# Mutations in an antibody Fv directed at a FeoA-like protein

The target is a FeoA-like domain-containing protein from Bacillaceae, a member of a family associated with bacterial ferrous iron transport.

Target sequence: MVLADLKQGEKATIKDLSSLNQLVKTRLMNLGIYLGSEVNVKTKMPLGGPCVVECNGQRIGIRLHEANSIRVEKK

Starting Fv: VH: EVQLVESGGGLVQPGGSLRLSCAASGFTFSVDAMNWVRQAPGKGLEWVGQILSKRNKYTTHYAESVKGRFTISRDDSKNSLYLQMNSLKTEDTAVYYCARDDEDTFRYGGYWGQGTTVTVSS VL: DIVMTQTPLSLSVTPGQPASISCKSSQSLQLLPGTFELNWVLQKPGQSPQRLIYEASNRDSGVPDRFSGSGSGTDFTLKISRVEAEDVGVYYCMQSFGQYTFGQGTKLEIK

Here is the predicted structure of the unmutated complex.
């Protein structure tokens, strides 16, 4: 499944980032977000807005097209 | 060079219909989200709606003021964006712009067309 | 809806003097730590809108150095260090965190 499929309050582990644009991948890695990181969906903005996740104690906005390219395994 | 050119504006009576087009060039149209934004005479800018790229299943979103009356579509083979406007009201009178979202560089609303004018009047 | 509140709504500035425009959002525009989905757009008389600033502080290509954007969270500012005659028009802040919403606009005029 992809990150975009998660609902508010759901948790998952990142399984694959290989489909991401390299700039996006670099930004996430600089924030300590990589394979095996746990994410918790805090908010999903309406009308195709970003998915706000908590990871490593920080809130991170991930846009819909990015969230569609991040494979996850739901906990 | 990125270009967006709107067309199809004109004078129409309340209750009428009009179809706007936006021709795109100078970028890979098929990978970007596209927006319609309008500006009533002497007023500020108002978002009308968007259509997402093919990888986001061409999902559409609309402002509440136009939902059910306006339909956004695109034809990636023609690099074209469309706005079908039905049941037009006088408050729909505006200049209509198309605007490009560059999803790969996180640069949203960076390119606007010249606009096409819609006048809804008795 | 993310409401954008812009002040002032008009400015009259002597050429060569600075100008400052404030924009406040009803919620945080932070996407990633240190990035904010706030844009500044200029509409010159008789022209379509053009973006000047993206992600709160980055100038678009071809935008003069006298324009600078700053701010974080919900509070943002556009500054023009030395206003020139070509700077006249209406300035809008625009959030792109969700569906676009715009401030009311600030009309900049030359005295």
């Amino acid at each position: 499944m992809v990150l975009a499929d998660l609902k508010q309050g759901e948790k998952a582990t990142i399984k694959d980032l290989s489909s991401l644009n390299q700039l996006v991948k670099t930004r996430l890695m600089n924030l300590g977000i990589y394979l095996g990181s746990e994410v918790n969906v805090k908010t999903k903005m309406p009308l195709g807005g970003p998915c706000v996740v908590e990871c490593n104690g920080q809130r991170i906005g991930i846009r819909l097209h990015e969230a569609n390219s991040i494979r996850v395994e739901k906990k | 060079e990125v270009q967006l050119v709107e067309s199809g504006g004109g004078l129409v009576q309340p209750g009428g219909s009009l179809r706007l087009s936006c021709a795109a060039s100078g970028f890979t149209f098929s990978v970007d989200a596209m927006n319609w934004v309008r500006q009533a005479p002497g007023k500020g800018l108002e978002w009308v709606g968007q259509i997402l790229s093919k990888r986001n299943k061409y999902t559409t979103h609309y402002a509440e003021s136009v939902k059910g009356r306006f339909t956004i579509s695109r034809d990636d083979s023609k690099n074209s964006l469309y706005l079908q406007m039905n049941s037009l009201k006088t408050e729909d009178t505006a200049v209509y712009y198309c605007a490009r979202d560059d999803e790969d560089t996180f640069r949203y609303g960076g390119y606007w067309g010249q606009g096409t004018t819609v006048t809804v009047s008795s | 809806d993310i409401v954008m509140t812009q002040t002032p709504l008009s400015l009259s500035v002597t050429p060569g003097q600075p100008a400052s425009i404030s924009c406040k959002s009803s919620q945080s525009l932070q996407l990633l730590p240190g990035t904010f989905e706030l844009n500044w757009v200029l509409q010159k008389p008789g022209q379509s809108p053009q973006r000047l600033i993206y992600e709160a502080s980055n100038r678009d290509s071809g935008v003069p150095d006298r324009f600078s954007g700053s701010g974080s969270g919900t509070d943002f500012t556009l500054k023009i260090s030395r206003v020139e005659a070509e700077d006249v028009g209406v300035y809008y802040c625009m959030q792109s965190f969700g569906q676009y919403t715009f401030g009311q606009g600030t009309k900049l005029e030359i005295k």

The site includes a helix running through Leu23 to Leu31, a strand carrying Ile60 to Ile62, and a nonpolar stretch from Met45 to Pro50. Arg63 links the strand to a helical segment bearing Leu64, His65 and Asn68. Antibody residues are always marked VH or VL, and unmarked residues belong to the target. Numbering is sequential along each chain.

All structures and outcomes here come from computation, and none from measurement. Each variant is built on the current lead, initially the starting Fv, and is compared with it.

## VL L32W

VL Leu32, in CDR-L1, rests against Arg27. With tryptophan in its place, the variant is predicted to bind better and becomes the current lead. The indole keeps Arg27 and reaches Leu28, Leu31, Ile60 and Ile62, probably covering a hydrophobic surface between helix and strand that leucine cannot span.

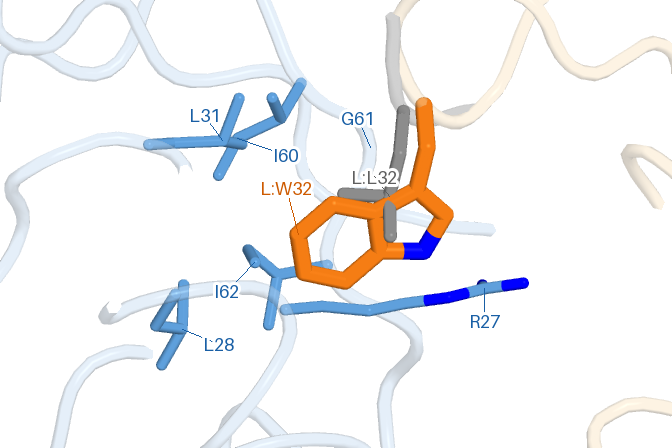
VL L32W, with the old side chain in gray, the new one in orange, and target residues including Arg27, Leu28, Leu31 and Ile60 in blue. Here and below, any dashes link polar atoms that lie close in one sampled model; the discussion ignores those that don't recur across predictions.

## VL G98V and VL Q99A

In CDR-L3, VL Gly98 only grazes Pro50, while VL Gln99 touches Leu47 and hydrogen-bonds to its backbone. Changing them to valine and alanine is predicted to be beneficial, and both mutations are carried forward. VL Val98 meets Met45, Pro46 and Leu47, and VL Ala99 touches Leu47 without the hydrogen bond. Added nonpolar contact is a plausible cause, though neither mutation is tested alone.

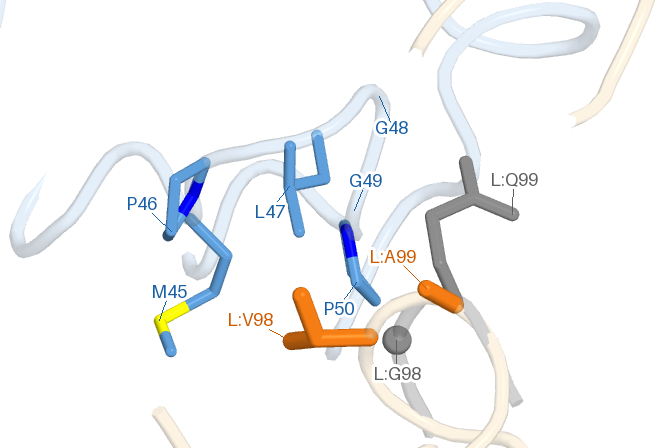
VL G98V and VL Q99A beside target Met45, Pro46, Leu47 and Pro50.

## VH L52E

VH Leu52, in CDR-H2, makes marginal contact with Leu64. Glutamate here is predicted to be neutral and is not kept. It only brushes Gly48 and Leu64, which suggests a position peripheral enough to accept a charge.

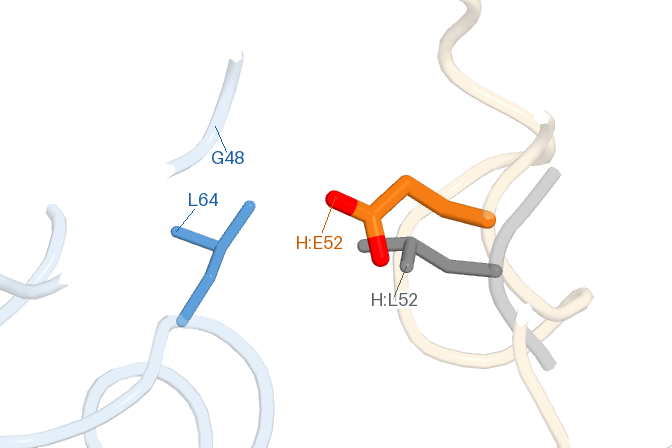
VH L52E near target Gly48 and Leu64.

## VL W32N and VL E55Y

VL Trp32 spans the surface from Val24 to Ile62, and VL Glu55, in CDR-L2, lies just within reach of Arg27. The variant with asparagine and tyrosine at these positions is predicted to bind far worse. VL Asn32 touches Leu31 and hydrogen-bonds to the Gly61 backbone, while VL Tyr55 hydrogen-bonds to Arg63. These bonds apparently cannot replace the indole's packing, although the tyrosine may carry its own cost.

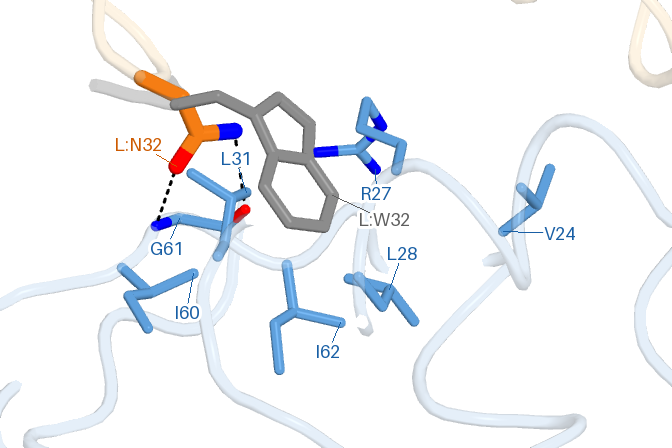
VL W32N among target Val24, Arg27, Leu31, Ile60 and Gly61.

## VH N56G and VL F97V

VH Asn56, in CDR-H2, touches His65 and hydrogen-bonds to Asn68. VL Phe97, in CDR-L3, lies against Met45 and Pro50, its backbone bonded to Arg63. Shrinking them to glycine and valine is predicted to improve binding, and both join the current lead.

VL Val97 preserves those contacts. VH Gly56 hardly meets the target, but neighboring VH Arg55 now touches His65 and forms a backbone hydrogen bond to Asn68. Glycine may let the loop settle differently, though the gain belongs to the pair.

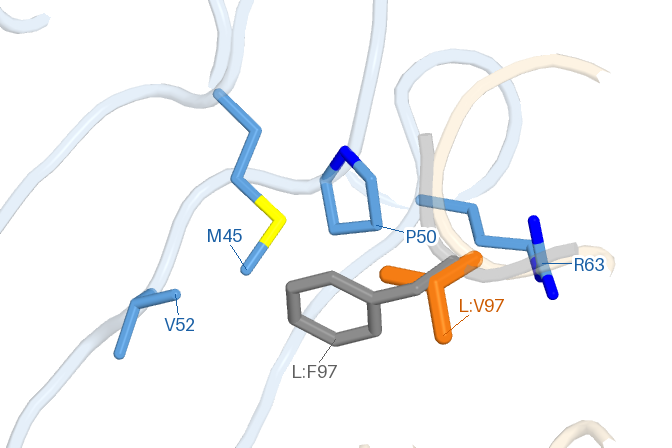
VL F97V with target Met45, Pro50, Val52 and Arg63.

## VL L31I and VL S96I

VL Leu31, in CDR-L1, contacts Pro50, Gly61 and Arg63 and pairs backbone to backbone with Gly61. The backbone of VL Ser96, in CDR-L3, hydrogen-bonds to Arg63. Isoleucine at both positions is predicted to be deleterious. The backbone bonds survive, but VL Ile31 loses its packing against Gly61 and VH Tyr108 loses its hydrogen bond to Arg63. Either branched side chain might disturb the fit around that arginine.

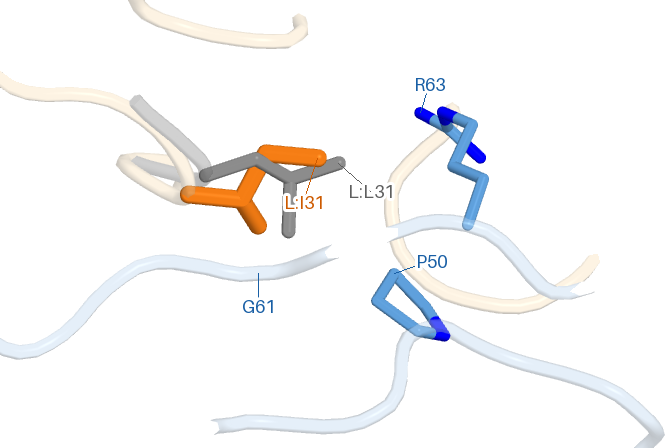
VL L31I beside target Pro50, Gly61 and Arg63.

## VH G56K

VH Gly56 skims Leu64, His65 and Asn68. Introducing lysine is predicted to impair binding severely. The lysine touches His65, but VH Arg55 loses His65 and Asn68, and VH Leu52 loses Leu64. A long side chain probably disrupts the loop arrangement that glycine permits.

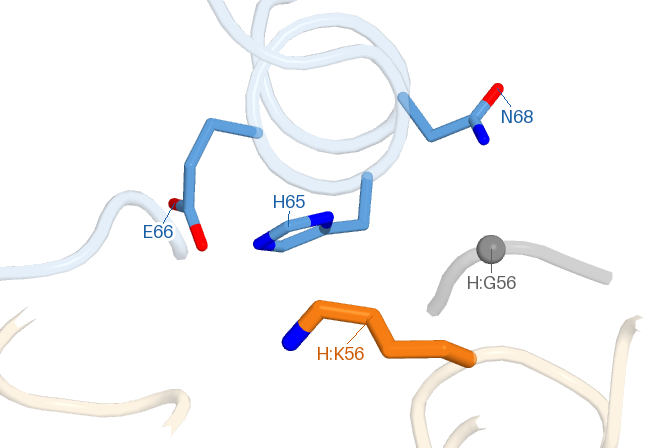
VH G56K near target His65, Glu66 and Asn68.

## VH L52I and VH E103N

In the current lead, VH Leu52 contacts Leu64, and VH Glu103, in CDR-H3, lies against His65 and hydrogen-bonds to it. With isoleucine and asparagine substituted, the Fv is less likely to bind, by the model. VH Ile52 scarcely reaches Leu64, VH Asn103 touches His65 without the hydrogen bond, and the VH Arg55 bond to Asn68 disappears. A looser hold on this helical segment may be responsible, through either mutation.

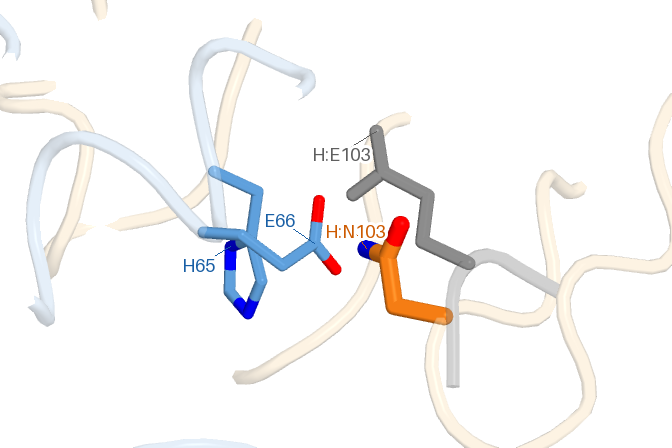
VH E103N beside target His65 and Glu66.

## VH F106D and VL W32V

VH Phe106, in CDR-H3, covers Leu23, Val24 and Arg27, on the helix that VL Trp32 also engages. Replacing them with aspartate and valine, respectively, is predicted to be damaging. VH Asp106 forms a salt bridge with Arg63 but sits near the like charge of Glu66, and VL Val32 reaches only Leu31. Lost hydrophobic contact is a likely cause, though this variant alone cannot show at which position.

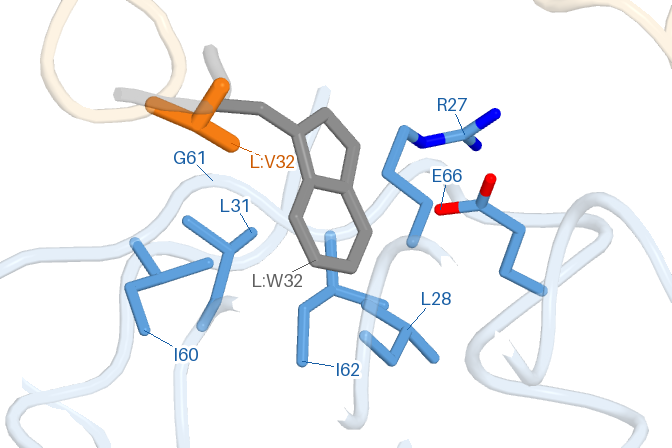
VL W32V among target Arg27, Leu28, Leu31, Ile60 and Ile62.

## VL L31V

This mutation shortens VL Leu31, which lies against Pro50, Gly61 and Arg63. Valine is predicted to be tolerated, without a gain, so leucine stays. Only the Gly61 contacts remain, and VL Glu37 loses its salt bridge to Arg63. The preserved backbone pairing may matter more than side-chain reach.

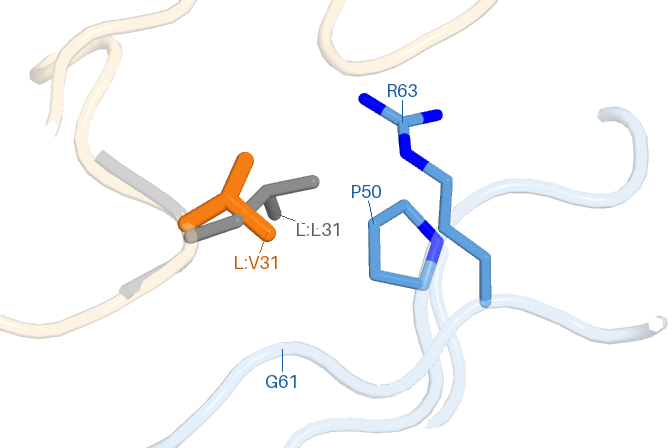
VL L31V with target Pro50, Gly61 and Arg63.

## VL Y100L

VL Tyr100, in CDR-L3, has no persistent contact with the target. Its mutation to leucine is predicted to be neutral and is not retained. Leucine also stays clear of the target, consistent with a position that contributes little directly.

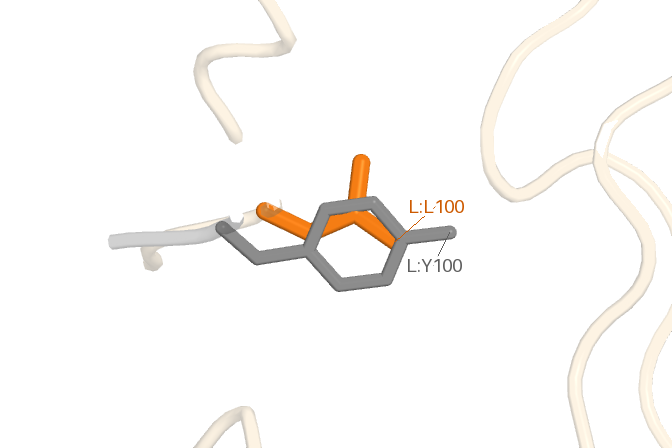
VL Y100L, with no target residue close enough to be drawn.

## VH F106D

Here VH Phe106, which rests on Leu23, Val24 and Arg27, becomes aspartate while VL Trp32 stays. The mutation is predicted to be advantageous and enters the current lead. VH Asp106 forms salt bridges with Arg27 and Arg63, which apparently outweigh the lost aromatic contact and the nearness of Glu66. This points to VL W32V as the harmful member of the earlier pair.

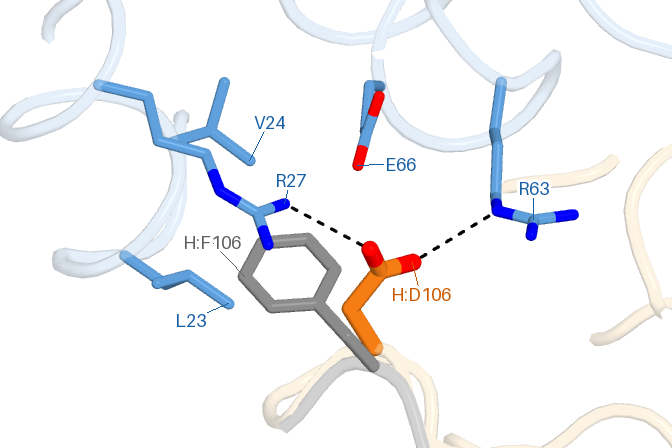
VH F106D among target Leu23, Val24, Arg27, Arg63 and Glu66.

## VH Y108S and VL V98L

VH Tyr108, in CDR-H3, lies against Arg63 and hydrogen-bonds to it, while VL Val98 covers Met45, Pro46 and Leu47. The variant carrying serine and leucine is predicted to bind worse. VL Leu98 keeps the same partners, whereas VH Ser108 hardly reaches Arg63. Losing the tyrosine is the more evident explanation, but the larger leucine cannot be excluded.

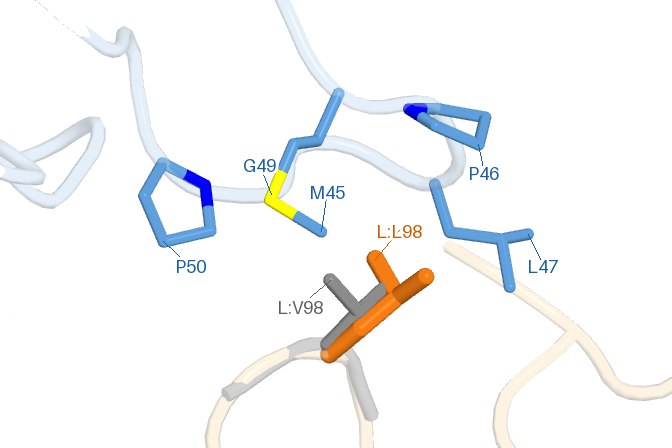
VL V98L beside target Met45, Pro46 and Leu47.

## VH R55S

VH Arg55, in CDR-H2, touches His65 and bonds to Asn68 through its backbone. With serine, the Fv is predicted to bind about as well, and the current lead stands. The His65 contact goes but the hydrogen bond persists, suggesting that the main chain does the useful work here.

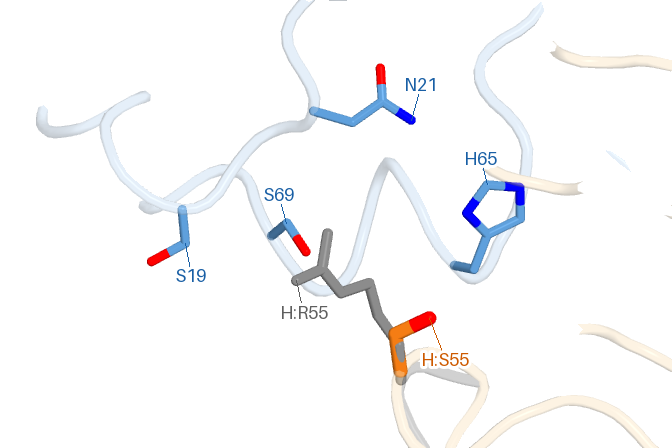
VH R55S near target Ser19, Asn21, His65 and Ser69.

## VL W32D and VL V98G

VL Trp32 contacts Val24, Arg27, Leu28, Leu31 and Ile60 and hydrogen-bonds to the Gly61 backbone, while VL Val98 covers Met45 to Leu47. Mutating them to aspartate and glycine is predicted to be strongly deleterious. VL Asp32 keeps Leu31 and forms a salt bridge with Arg27, but VH Asp106 and VL Glu55 lose theirs to that residue. VL Gly98 merely grazes Gly49 and Pro50. Uncovering both nonpolar patches probably explains the large effect.

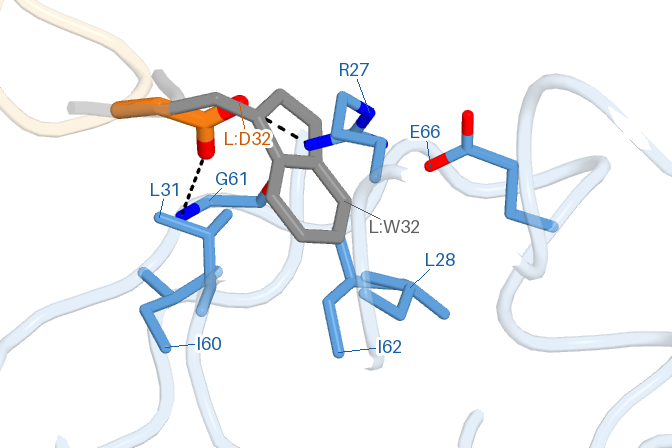
VL W32D among target Arg27, Leu28, Leu31 and Ile60.

## VH E103H

VH Glu103 rests against His65. Substituting histidine is predicted to impair binding. VH His103 keeps that contact and adds hydrogen bonds to His65 and, through its backbone, Asn21. However, the backbone bonds from VH Arg55 to Asn68 and from VL Val97 to Arg63 are lost, so the local gains may come at the expense of the wider fit.

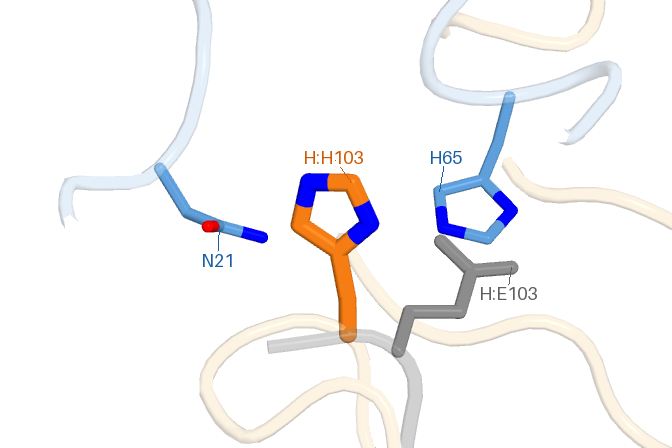
VH E103H with target Asn21 and His65.

## VH G56Y

VH Gly56, in light contact with Leu64, His65 and Asn68, becomes tyrosine. By the model, this variant is less likely to bind. The ring meets His65, but VH Glu103 loses that residue and VH Arg55 loses its bond to Asn68. As with lysine, added bulk seems to unsettle the loop.

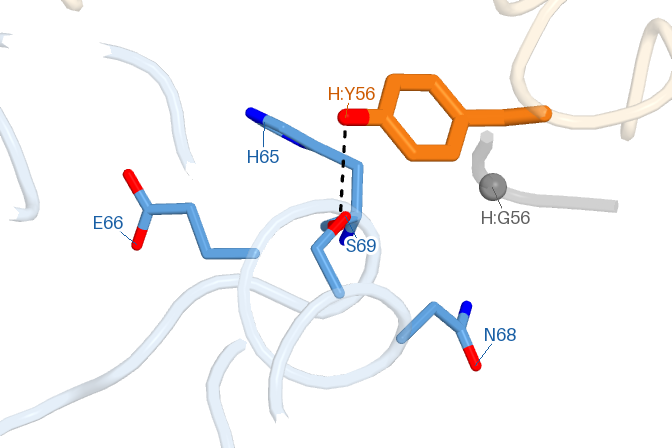
VH G56Y near target His65, Glu66, Asn68 and Ser69.

## VL P33G

VL Pro33, in CDR-L1, sits against target Leu31. Glycine in its place is predicted to be damaging. It makes no lasting target contact, and its flexibility may also loosen the loop that presents VL Trp32.

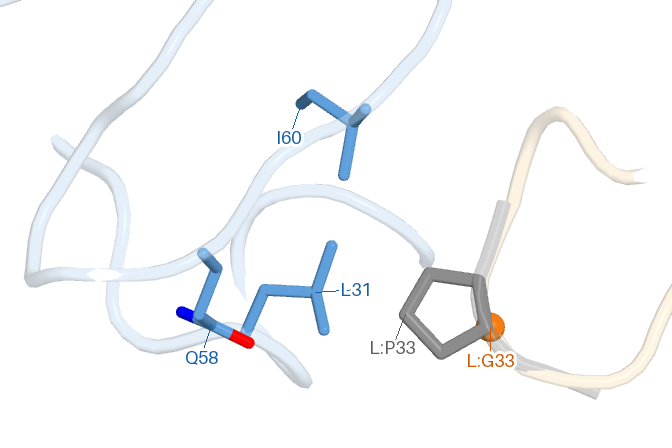
VL P33G beside target Leu31, Gln58 and Ile60.

## The resulting Fv and the preferences of the site

The best design carries VH N56G and F106D with VL L32W, F97V, G98V and Q99A. It is predicted to bind far better than the starting Fv, and its interface is modelled with confidence.

Final Fv: VH: EVQLVESGGGLVQPGGSLRLSCAASGFTFSVDAMNWVRQAPGKGLEWVGQILSKRGKYTTHYAESVKGRFTISRDDSKNSLYLQMNSLKTEDTAVYYCARDDEDTDRYGGYWGQGTTVTVSS VL: DIVMTQTPLSLSVTPGQPASISCKSSQSLQLWPGTFELNWVLQKPGQSPQRLIYEASNRDSGVPDRFSGSGSGTDFTLKISRVEAEDVGVYYCMQSVVAYTFGQGTKLEIK

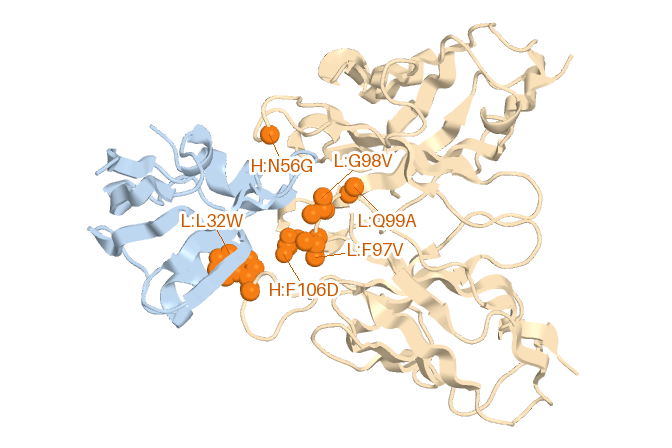
The final complex, with the target in pale blue, the Fv in pale orange, and side chains that differ from the start as orange spheres.

The predictions favor covering two nonpolar patches. Tryptophan at VL 32, beside proline at VL 33, suits the surface around Leu28, Leu31 and Ile60, while valines at VL 97 and VL 98 suit Met45 to Leu47, although the evidence for the valines comes from paired mutations. For Arg27 and Arg63, the predictions favor aspartate at VH 106, accompanied in the model by VL Glu37, VL Glu55 and VH Tyr108. Near His65 and Asn68, they favor glycine at VH 56 and glutamate at VH 103.

VH 52, VH 55, VL 31 and VL 100 each accept a substitution with little predicted effect. What the predictions advise against is a small residue at VL 32, glycine at VL 33, bulk at VH 56, and new contacts gained at the cost of the backbone hydrogen bonds to Arg63 and Asn68.